# Designing a minibinder against a FixH family protein

The target is a FixH family protein from Corallococcus.

Target sequence: MTKALLMGMLLWSATSLAATVGTVTSASGRIRVEVLSETTPLRRGVQTFQVRVTDATSGKPVPGVVLAVQPWMPAMNHGISEVPHVTARDPGTFDVSDADLFMPGVWELRFTLKGTVEDSATVTLKLGR

Starting binder sequence: SEEAKRELVEEMDRVQEIVFRIIVEELKERGASFEEIERALRIAERDILKIFGTLYLAIEEAQ

This is the structural model for those sequences.
Amino acid sequence: MTKALLMGMLLWSATSLAATVGTVTSASGRIRVEVLSETTPLRRGVQTFQVRVTDATSGKPVPGVVLAVQPWMPAMNHGISEVPHVTARDPGTFDVSDADLFMPGVWELRFTLKGTVEDSATVTLKLGR
Amino acid sequence: SEEAKRELVEEMDRVQEIVFRIIVEELKERGASFEEIERALRIAERDILKIFGTLYLAIEEAQ
């Protein structure tokens, strides 16, 4: 009963609202950062997506995280000075808005995690035309 | 070539610096608010990056 309900809730949230765009283990190896979006794959332009921050071993949300993200274009060695807005929802869950991915090619979402942890992670995206 | 792409990115940085300086000086002289100047700089940054990024991709496709 309880296990089936929890799996049902997770599947409903993951499949009905957003799909995984990318996932990585943080620089320390202790945290998993997962990017989710209702728009899959992410497209050029101003995008909104979700980020889940979990313990890499237990899979439980990490509470008390302050998340920041900078979209970066490694080919241009440059990022966007106006960083996206990050809103915390539940422990370890964030909405990111105003991510201006304005051209095709390779982008990096460079995450900084502070608060109860000190860590970083980078999710690589390839945007089509 | 890789040299041409590197030079393009370096030139972008120089253009950005010059354009930002001109924007700040001209708008301050005209009495623009901090918010108006900041908005103009964001627009210029995005446009410069898009122009040079497009040229960068064109060089890659020619290789």
């Amino acid at each position: 009963m309880t296990k089936a309900l929890l799996m049902g809730m997770l599947l409903w949230s993951a499949t009905s609202l957003a799909a995984t765009v990318g996932t990585v283990t943080s620089a320390s190896g202790r945290i998993r950062v997962e990017v989710l979006s209702e728009t899959t794959p992410l497209r050029r332009g101003v995008q909104t997506f979700q980020v889940r921050v979990t313990d890499a071993t237990s899979g439980k949300p990490v509470p008390g995280v302050v998340l920041a993200v900078q979209p970066w274009m490694p080919a241009m060695n440059h990022g966007i000075s106006e960083v996206p807005h990050v809103t915390a929802r539940d422990p370890g869950t964030f909405d990111v808005s105003d991510a201006d991915l304005f051209m095709p090619g390779v982008w990096e979402l460079r995450f900084t995690l502070k608060g109860t942890v000190e860590d970083s992670a980078t999710v690589t995206l390839k945007l089509g035309r | 070539s890789e040299e041409a792409k590197r030079e393009l990115v370096e030139e972008m940085d120089r253009v950005q610096e010059i354009v930002f300086r001109i924007i700040v000086e001209e708008l301050k002289e005209r009495g623009a608010s901090f918010e108006e100047i900041e908005r103009a700089l964001r627009i210029a940054e995005r446009d410069i990056l898009k122009i040079f990024g497009t040229l960068y991709l064109a060089i890659e496709e020619a290789q």

Every structure and outcome described here is a computed prediction of the interface, and none has been measured in a laboratory.

## Round 1: K50N

K50N replaces a long, positively charged side chain on the binder's second helix with a short amide. The starting design has no reliable placement on the target, so K50 has no known partner. Predicted binding is essentially unchanged. The placement stays uncertain, and the mutation is not kept.

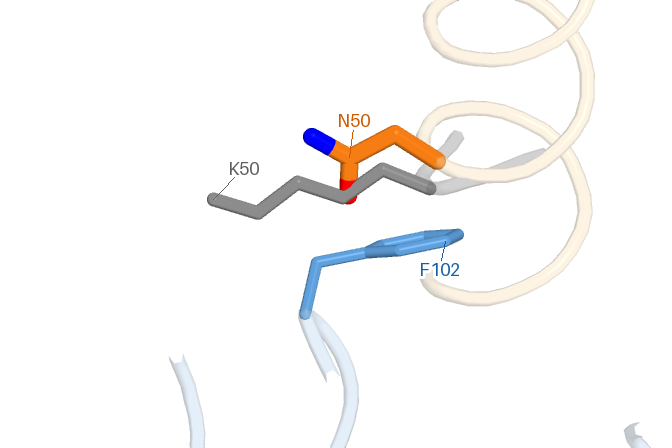
K50N beside target F102, with the old side chain in gray, the new one in orange and the target in blue. Dashes in these pictures mark polar contacts in a single prediction; the text follows the consensus of the predictions, so the two can differ.

## Round 2: L49M

Also on helix 2, L49M trades a branched hydrophobic side chain, with no established contacts, for a more flexible one. The variant is predicted to bind more weakly. It still finds no dependable position on the target, so contacts cannot explain the loss. L49 stays.

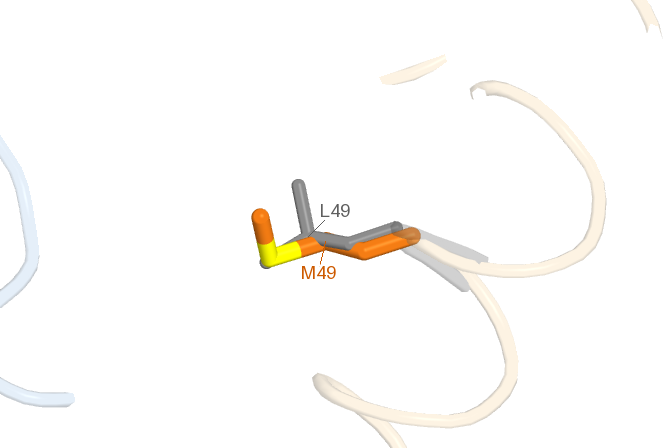
Close-up of L49M, with no target residue near enough to draw.

## Round 3: R42N

R42N removes a positive charge from helix 2, where the arginine's partners are likewise unknown. Predicted binding is reduced. With neither version convincingly docked, the cause is unclear, and the starting sequence remains the best design so far.

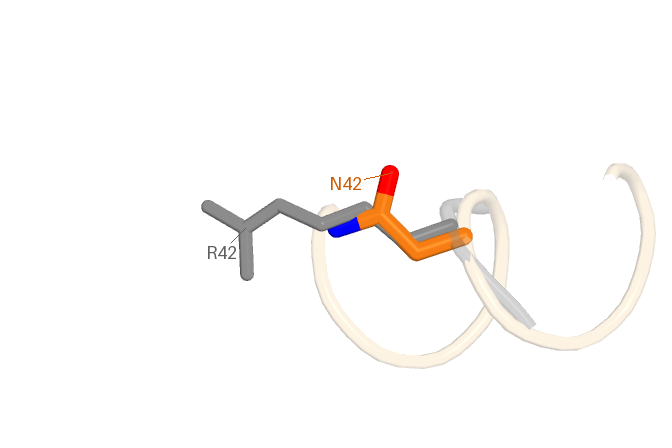
Close-up of R42N, with no target residue in range.

## Round 4: Q16M

On helix 1, Q16M exchanges a polar amide with no assignable contacts for a hydrophobic side chain of similar length. Predicted binding is improved, and this becomes the best design so far. The binder now takes a defined position, with M16 against target H78. Methionine can mold itself to a histidine ring, which probably helps anchor the helix.

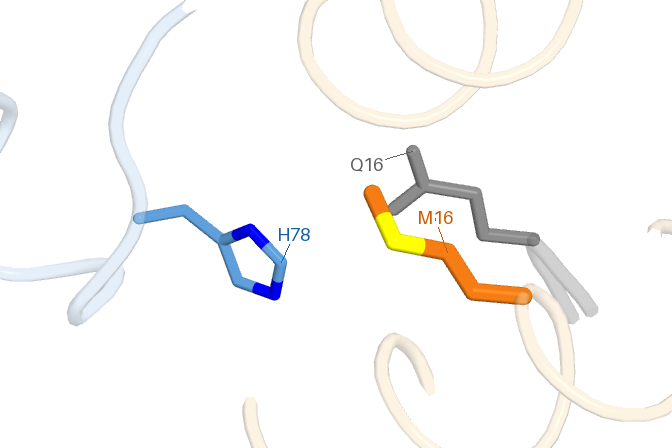
Q16M next to target H78.

## Round 5: M12L

Binder M12, one turn away on helix 1, rests against target M76 and H78. M12L keeps it hydrophobic but shortens and branches it. The result is weaker predicted binding, and the mutation is dropped. The binder docks differently, and L12 makes no consistent contact. Leucine may lack the reach or flexibility this position needs.

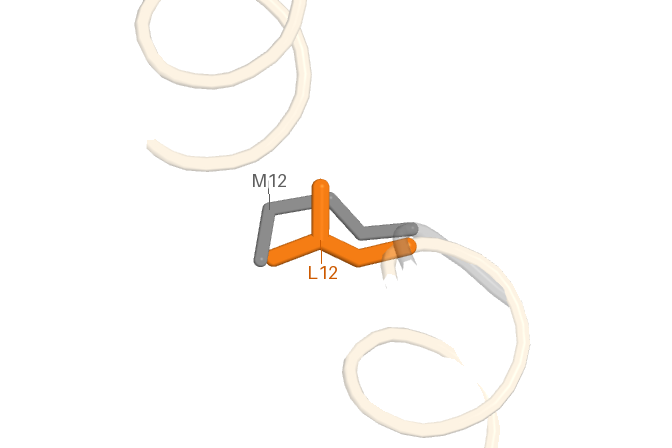
Close-up of M12L, with no target residue near enough to show.

## Round 6: L57I

L57I moves the branch point of a helix 2 side chain that lies against the target's loop residues M103 and P104. Predicted binding is about the same, so L57 stays. I57 touches the same pair, suggesting that this nonpolar patch accepts either shape. Elsewhere, the salt bridge to target D100 passes from binder R46 to K50.

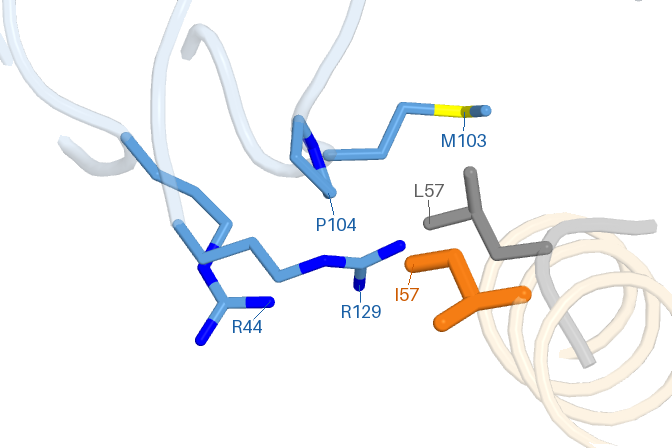
L57I with target R44, M103, P104 and R129.

## Round 7: E45Y/L49V/L57M

E45Y/L49V/L57M alters three helix 2 residues. E45 hydrogen-bonds to target S81, including its backbone, L49 sits against target M73 and H78, and L57 covers target M103 and P104.

Predicted binding is greatly reduced, and the set is discarded. The binder no longer has a reliable placement. Tyrosine probably cannot reproduce the carboxylate's hydrogen bonds, and valine may leave a gap, but the effects of the three mutations cannot be separated.

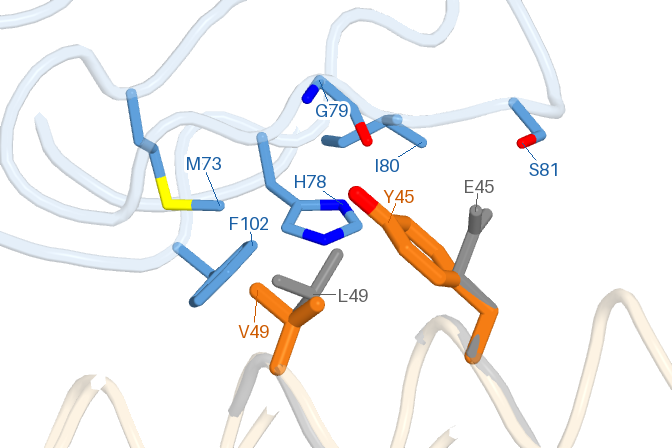
E45Y and L49V among target M73, H78, S81 and F102.

## Round 8: V9A

V9A trims a helix 1 side chain that touches target M76 down to a methyl group. This variant is predicted to bind far more weakly, so V9 is retained. No convincing docked arrangement survives. Alanine suits helices well, so lost hydrophobic contact with M76 is a likelier explanation than a damaged helix.

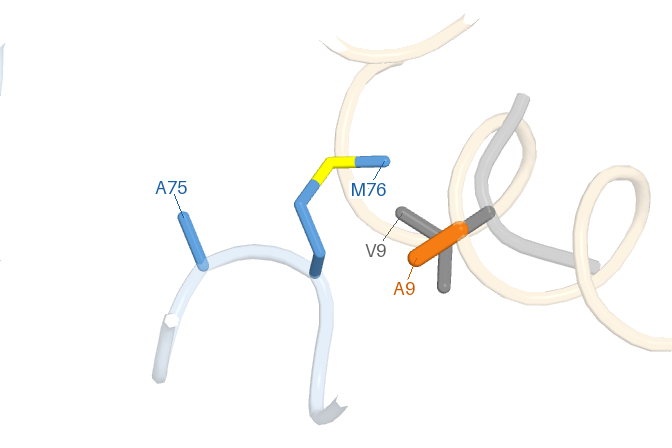
V9A near target A75 and M76.

## Round 9: E45R/L49Q/L57M

E45R/L49Q/L57M reverses the charge of the residue bonded to target S81, makes the contact with target M73 and H78 polar, and puts methionine at the contact with target M103 and P104.

Predicted binding falls sharply, and none of these is kept. The placement again becomes uncertain. Arginine cannot accept hydrogen bonds as glutamate does, and burying glutamine may be costly. L57M is shared with round 7, however, and could contribute to both losses.

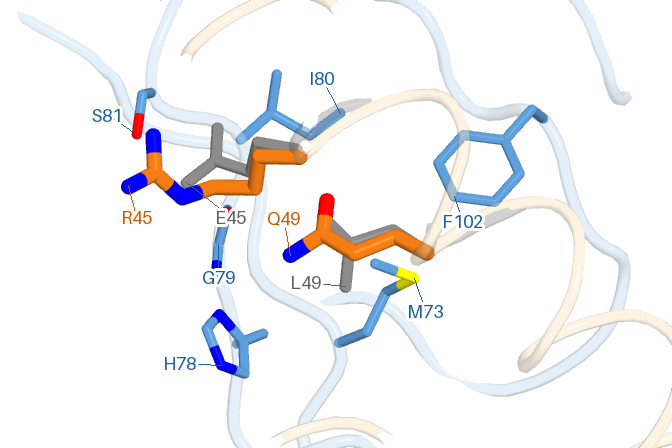
E45R and L49Q with target M73, H78, S81 and F102.

## Round 10: M16S

M16S puts a small polar side chain where the binder's methionine meets target H78. Predicted binding is much reduced, and M16 stays. As with the original glutamine, the binder has no well-defined position. Both results suggest that H78 is best met by a sizable nonpolar side chain here.

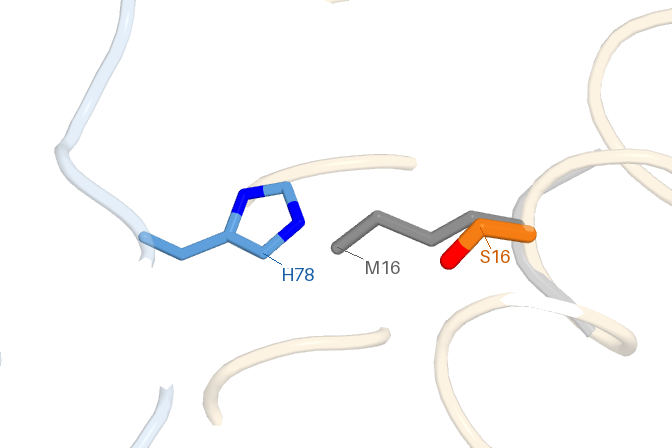
M16S beside target H78.

## Round 11: T54A

T54 on helix 2 only grazes target M103, and T54A makes it smaller. Predicted binding hardly changes, and the mutation is not adopted. A54 has no lasting contact, so the threonine's touch probably matters little. As in round 6, binder K50 takes over from R46 in pairing with target D100.

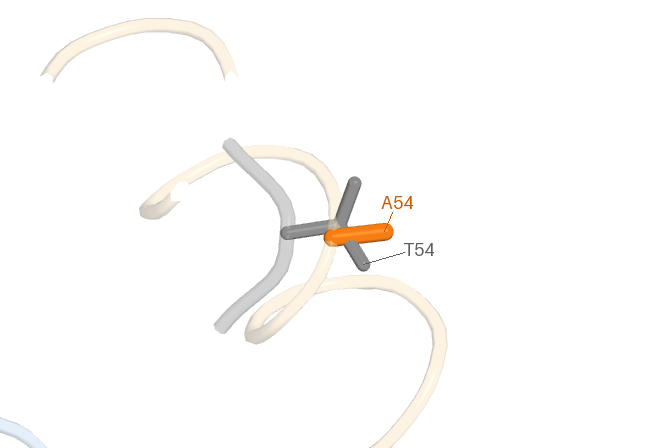
Close-up of T54A, with no target residue in range.

## Round 12: Y56F

Binder Y56, on helix 2, lies against A75 and M76 in a short target helix. Y56F removes only its hydroxyl group. The variant is predicted to bind more weakly and is set aside. Its placement is no longer dependable. The hydroxyl seems to matter, although no hydrogen bond to the target is seen that would explain why.

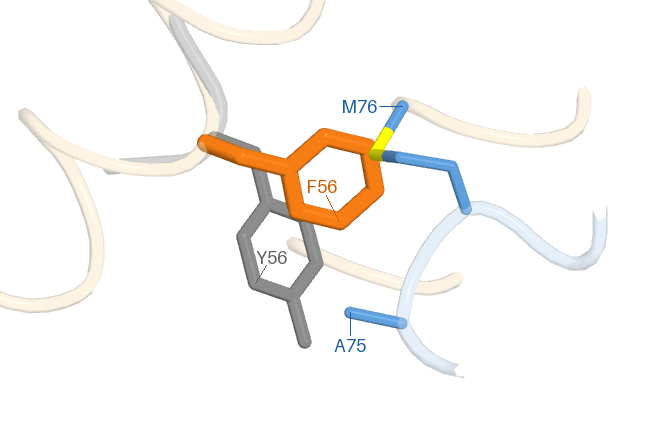
Y56F with target A75 and M76.

## Round 13: M12K

M12K places a long side chain with a charged tip at the helix 1 position that touches target M76 and H78. Predicted binding is greatly improved, making this the best design so far.

K12 no longer lies against H78, but it keeps the contact with M76 and hydrogen-bonds to that residue's backbone. Binder L49 now reaches M76 too. Lysine probably does two jobs, packing with its carbon chain while its amino group donates to a backbone carbonyl. Neither methionine nor leucine offers such a side-chain donor.

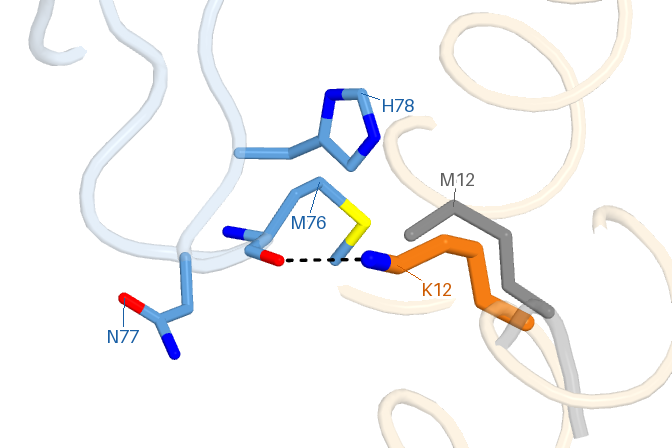
M12K beside target M76, N77 and H78.

## Round 14: M16L/E45V/E61I

M16L/E45V/E61I introduces three branched hydrophobic residues. Beforehand, M16 touches target H78, while E45 touches H78 and hydrogen-bonds to target S81. E61, near the end of helix 2, forms a salt bridge with target R129.

The variant is predicted to bind far more weakly and is rejected. L16 only brushes H78, V45 makes faint contact with H78, G79 and S81, and I61 scarcely reaches R129. Binder R42 gains a contact with S81, while binder K50 loses one with target M103. Losing the hydrogen bonds, the salt bridge and close packing together probably explains the drop, though their shares are unknown.

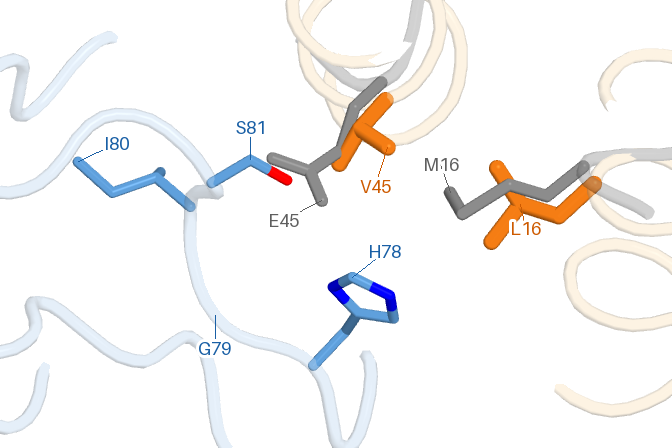
E45V and M16L with target H78, G79, I80 and S81.

## Round 15: F34E

F34E swaps an aromatic ring for an acid at a helix 2 position with no regular target contact. Predicted binding is essentially unchanged, and F34 stays. E34 also finds no partner, which is likely why such a large chemical change matters so little.

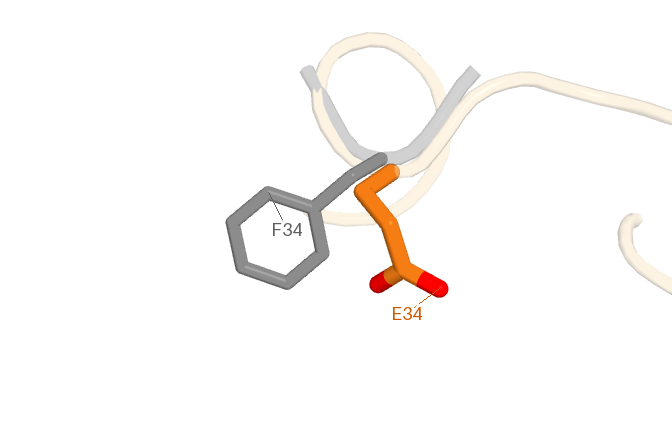
Close-up of F34E, with no target residue near enough to draw.

## Round 16: E17F/K50L/A58R

In E17F/K50L/A58R, only K50 starts at the interface, against target F102 and M103. Neither E17 on helix 1 nor A58 on helix 2 makes a consistent contact.

This variant is predicted to bind more tightly, and all three mutations enter the best design so far. L50 meets the same two residues, while F17 and R58 stay clear of the target. Leucine plausibly suits this nonpolar patch better than lysine, but it is not tested alone, and the other two may contribute indirectly.

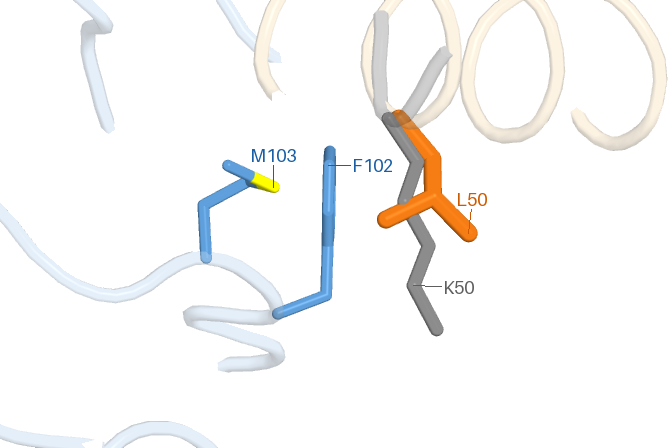
K50L against target F102 and M103.

## Round 17: I18E

I18E puts a negative charge on helix 1, replacing an isoleucine that does not engage the target. There is no appreciable change in predicted binding, so it is not carried forward. E18 makes no stable contact either, consistent with a position outside the interface.

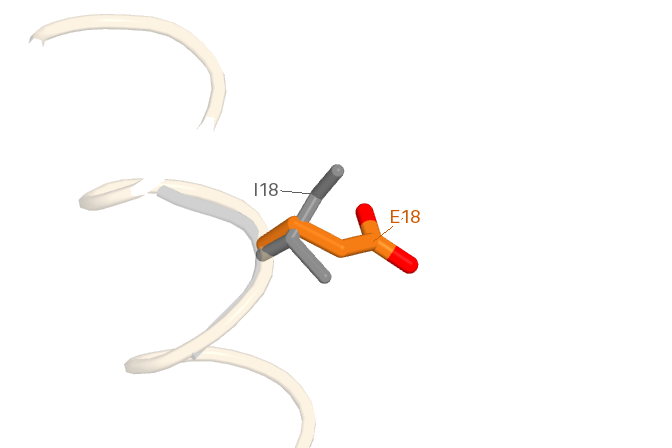
Close-up of I18E, with no target residue in range.

## Round 18: I18E/V24I/F52Y

I18E/V24I/F52Y changes two helix 1 residues that lack target contacts and adds a hydroxyl to F52 on helix 2, which grazes target M76. Predicted binding stays about level, and the set is not kept. E18 and I24 remain out of contact, Y52 still only brushes M76, and binder E45 loses its packing against target S81. These positions appear peripheral.

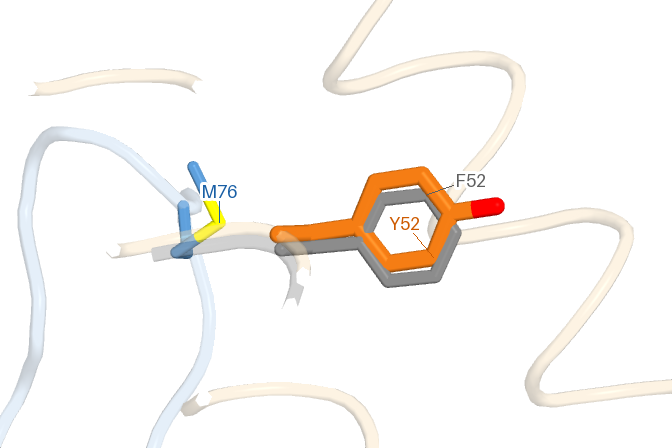
F52Y near target M76.

## What this target wants from a binder

The best design overall comes from round 16 and carries M12K/Q16M/E17F/K50L/A58R. It is predicted to bind far more tightly than the starting design, with a confidently modelled interface.

Final binder sequence: SEEAKRELVEEKDRVMFIVFRIIVEELKERGASFEEIERALRIAERDILLIFGTLYLRIEEAQ

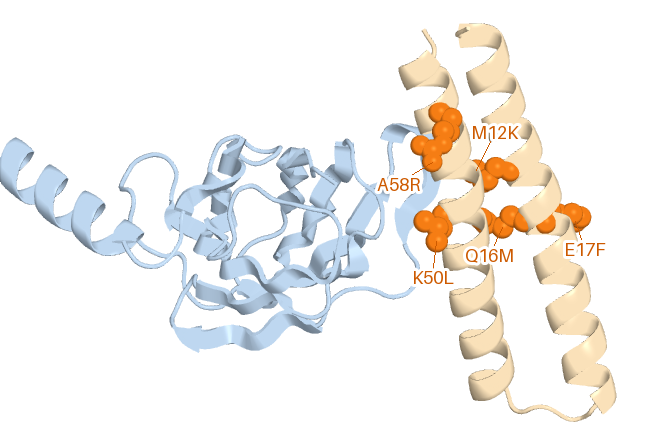
The final complex, with the target in pale blue, the binder in pale orange and side chains that differ from the start as orange spheres.

The predictions favor close packing around target M76 and H78. On helix 1, this means valine over alanine at position 9, a lysine at 12 that can bond to the M76 backbone, and methionine at 16 against H78. On helix 2, tyrosine is preferred to phenylalanine at 56, beside target A75 and M76, and the hydrophobic L49 bridges target M73, M76, H78 and F102.

The target's F102, M103 and P104 form another nonpolar patch, covered by binder L50 and L57, with isoleucine also tolerated at 57. Charged binder residues complete the interface: E45 hydrogen-bonds to target S81, R46 pairs with target D100, E61 pairs with target R129, and R42 rests against target E82. Support for these is less direct, since none is mutated alone in a well-docked design.

The predictions argue against shrinking V9 or M16, putting leucine at 12, removing the Y56 hydroxyl, or replacing several of the contacts at 16, 45, 49, 57 and 61 at once. The substitutions tried at the peripheral positions 18, 24, 34, 52 and 54 make little difference to predicted binding.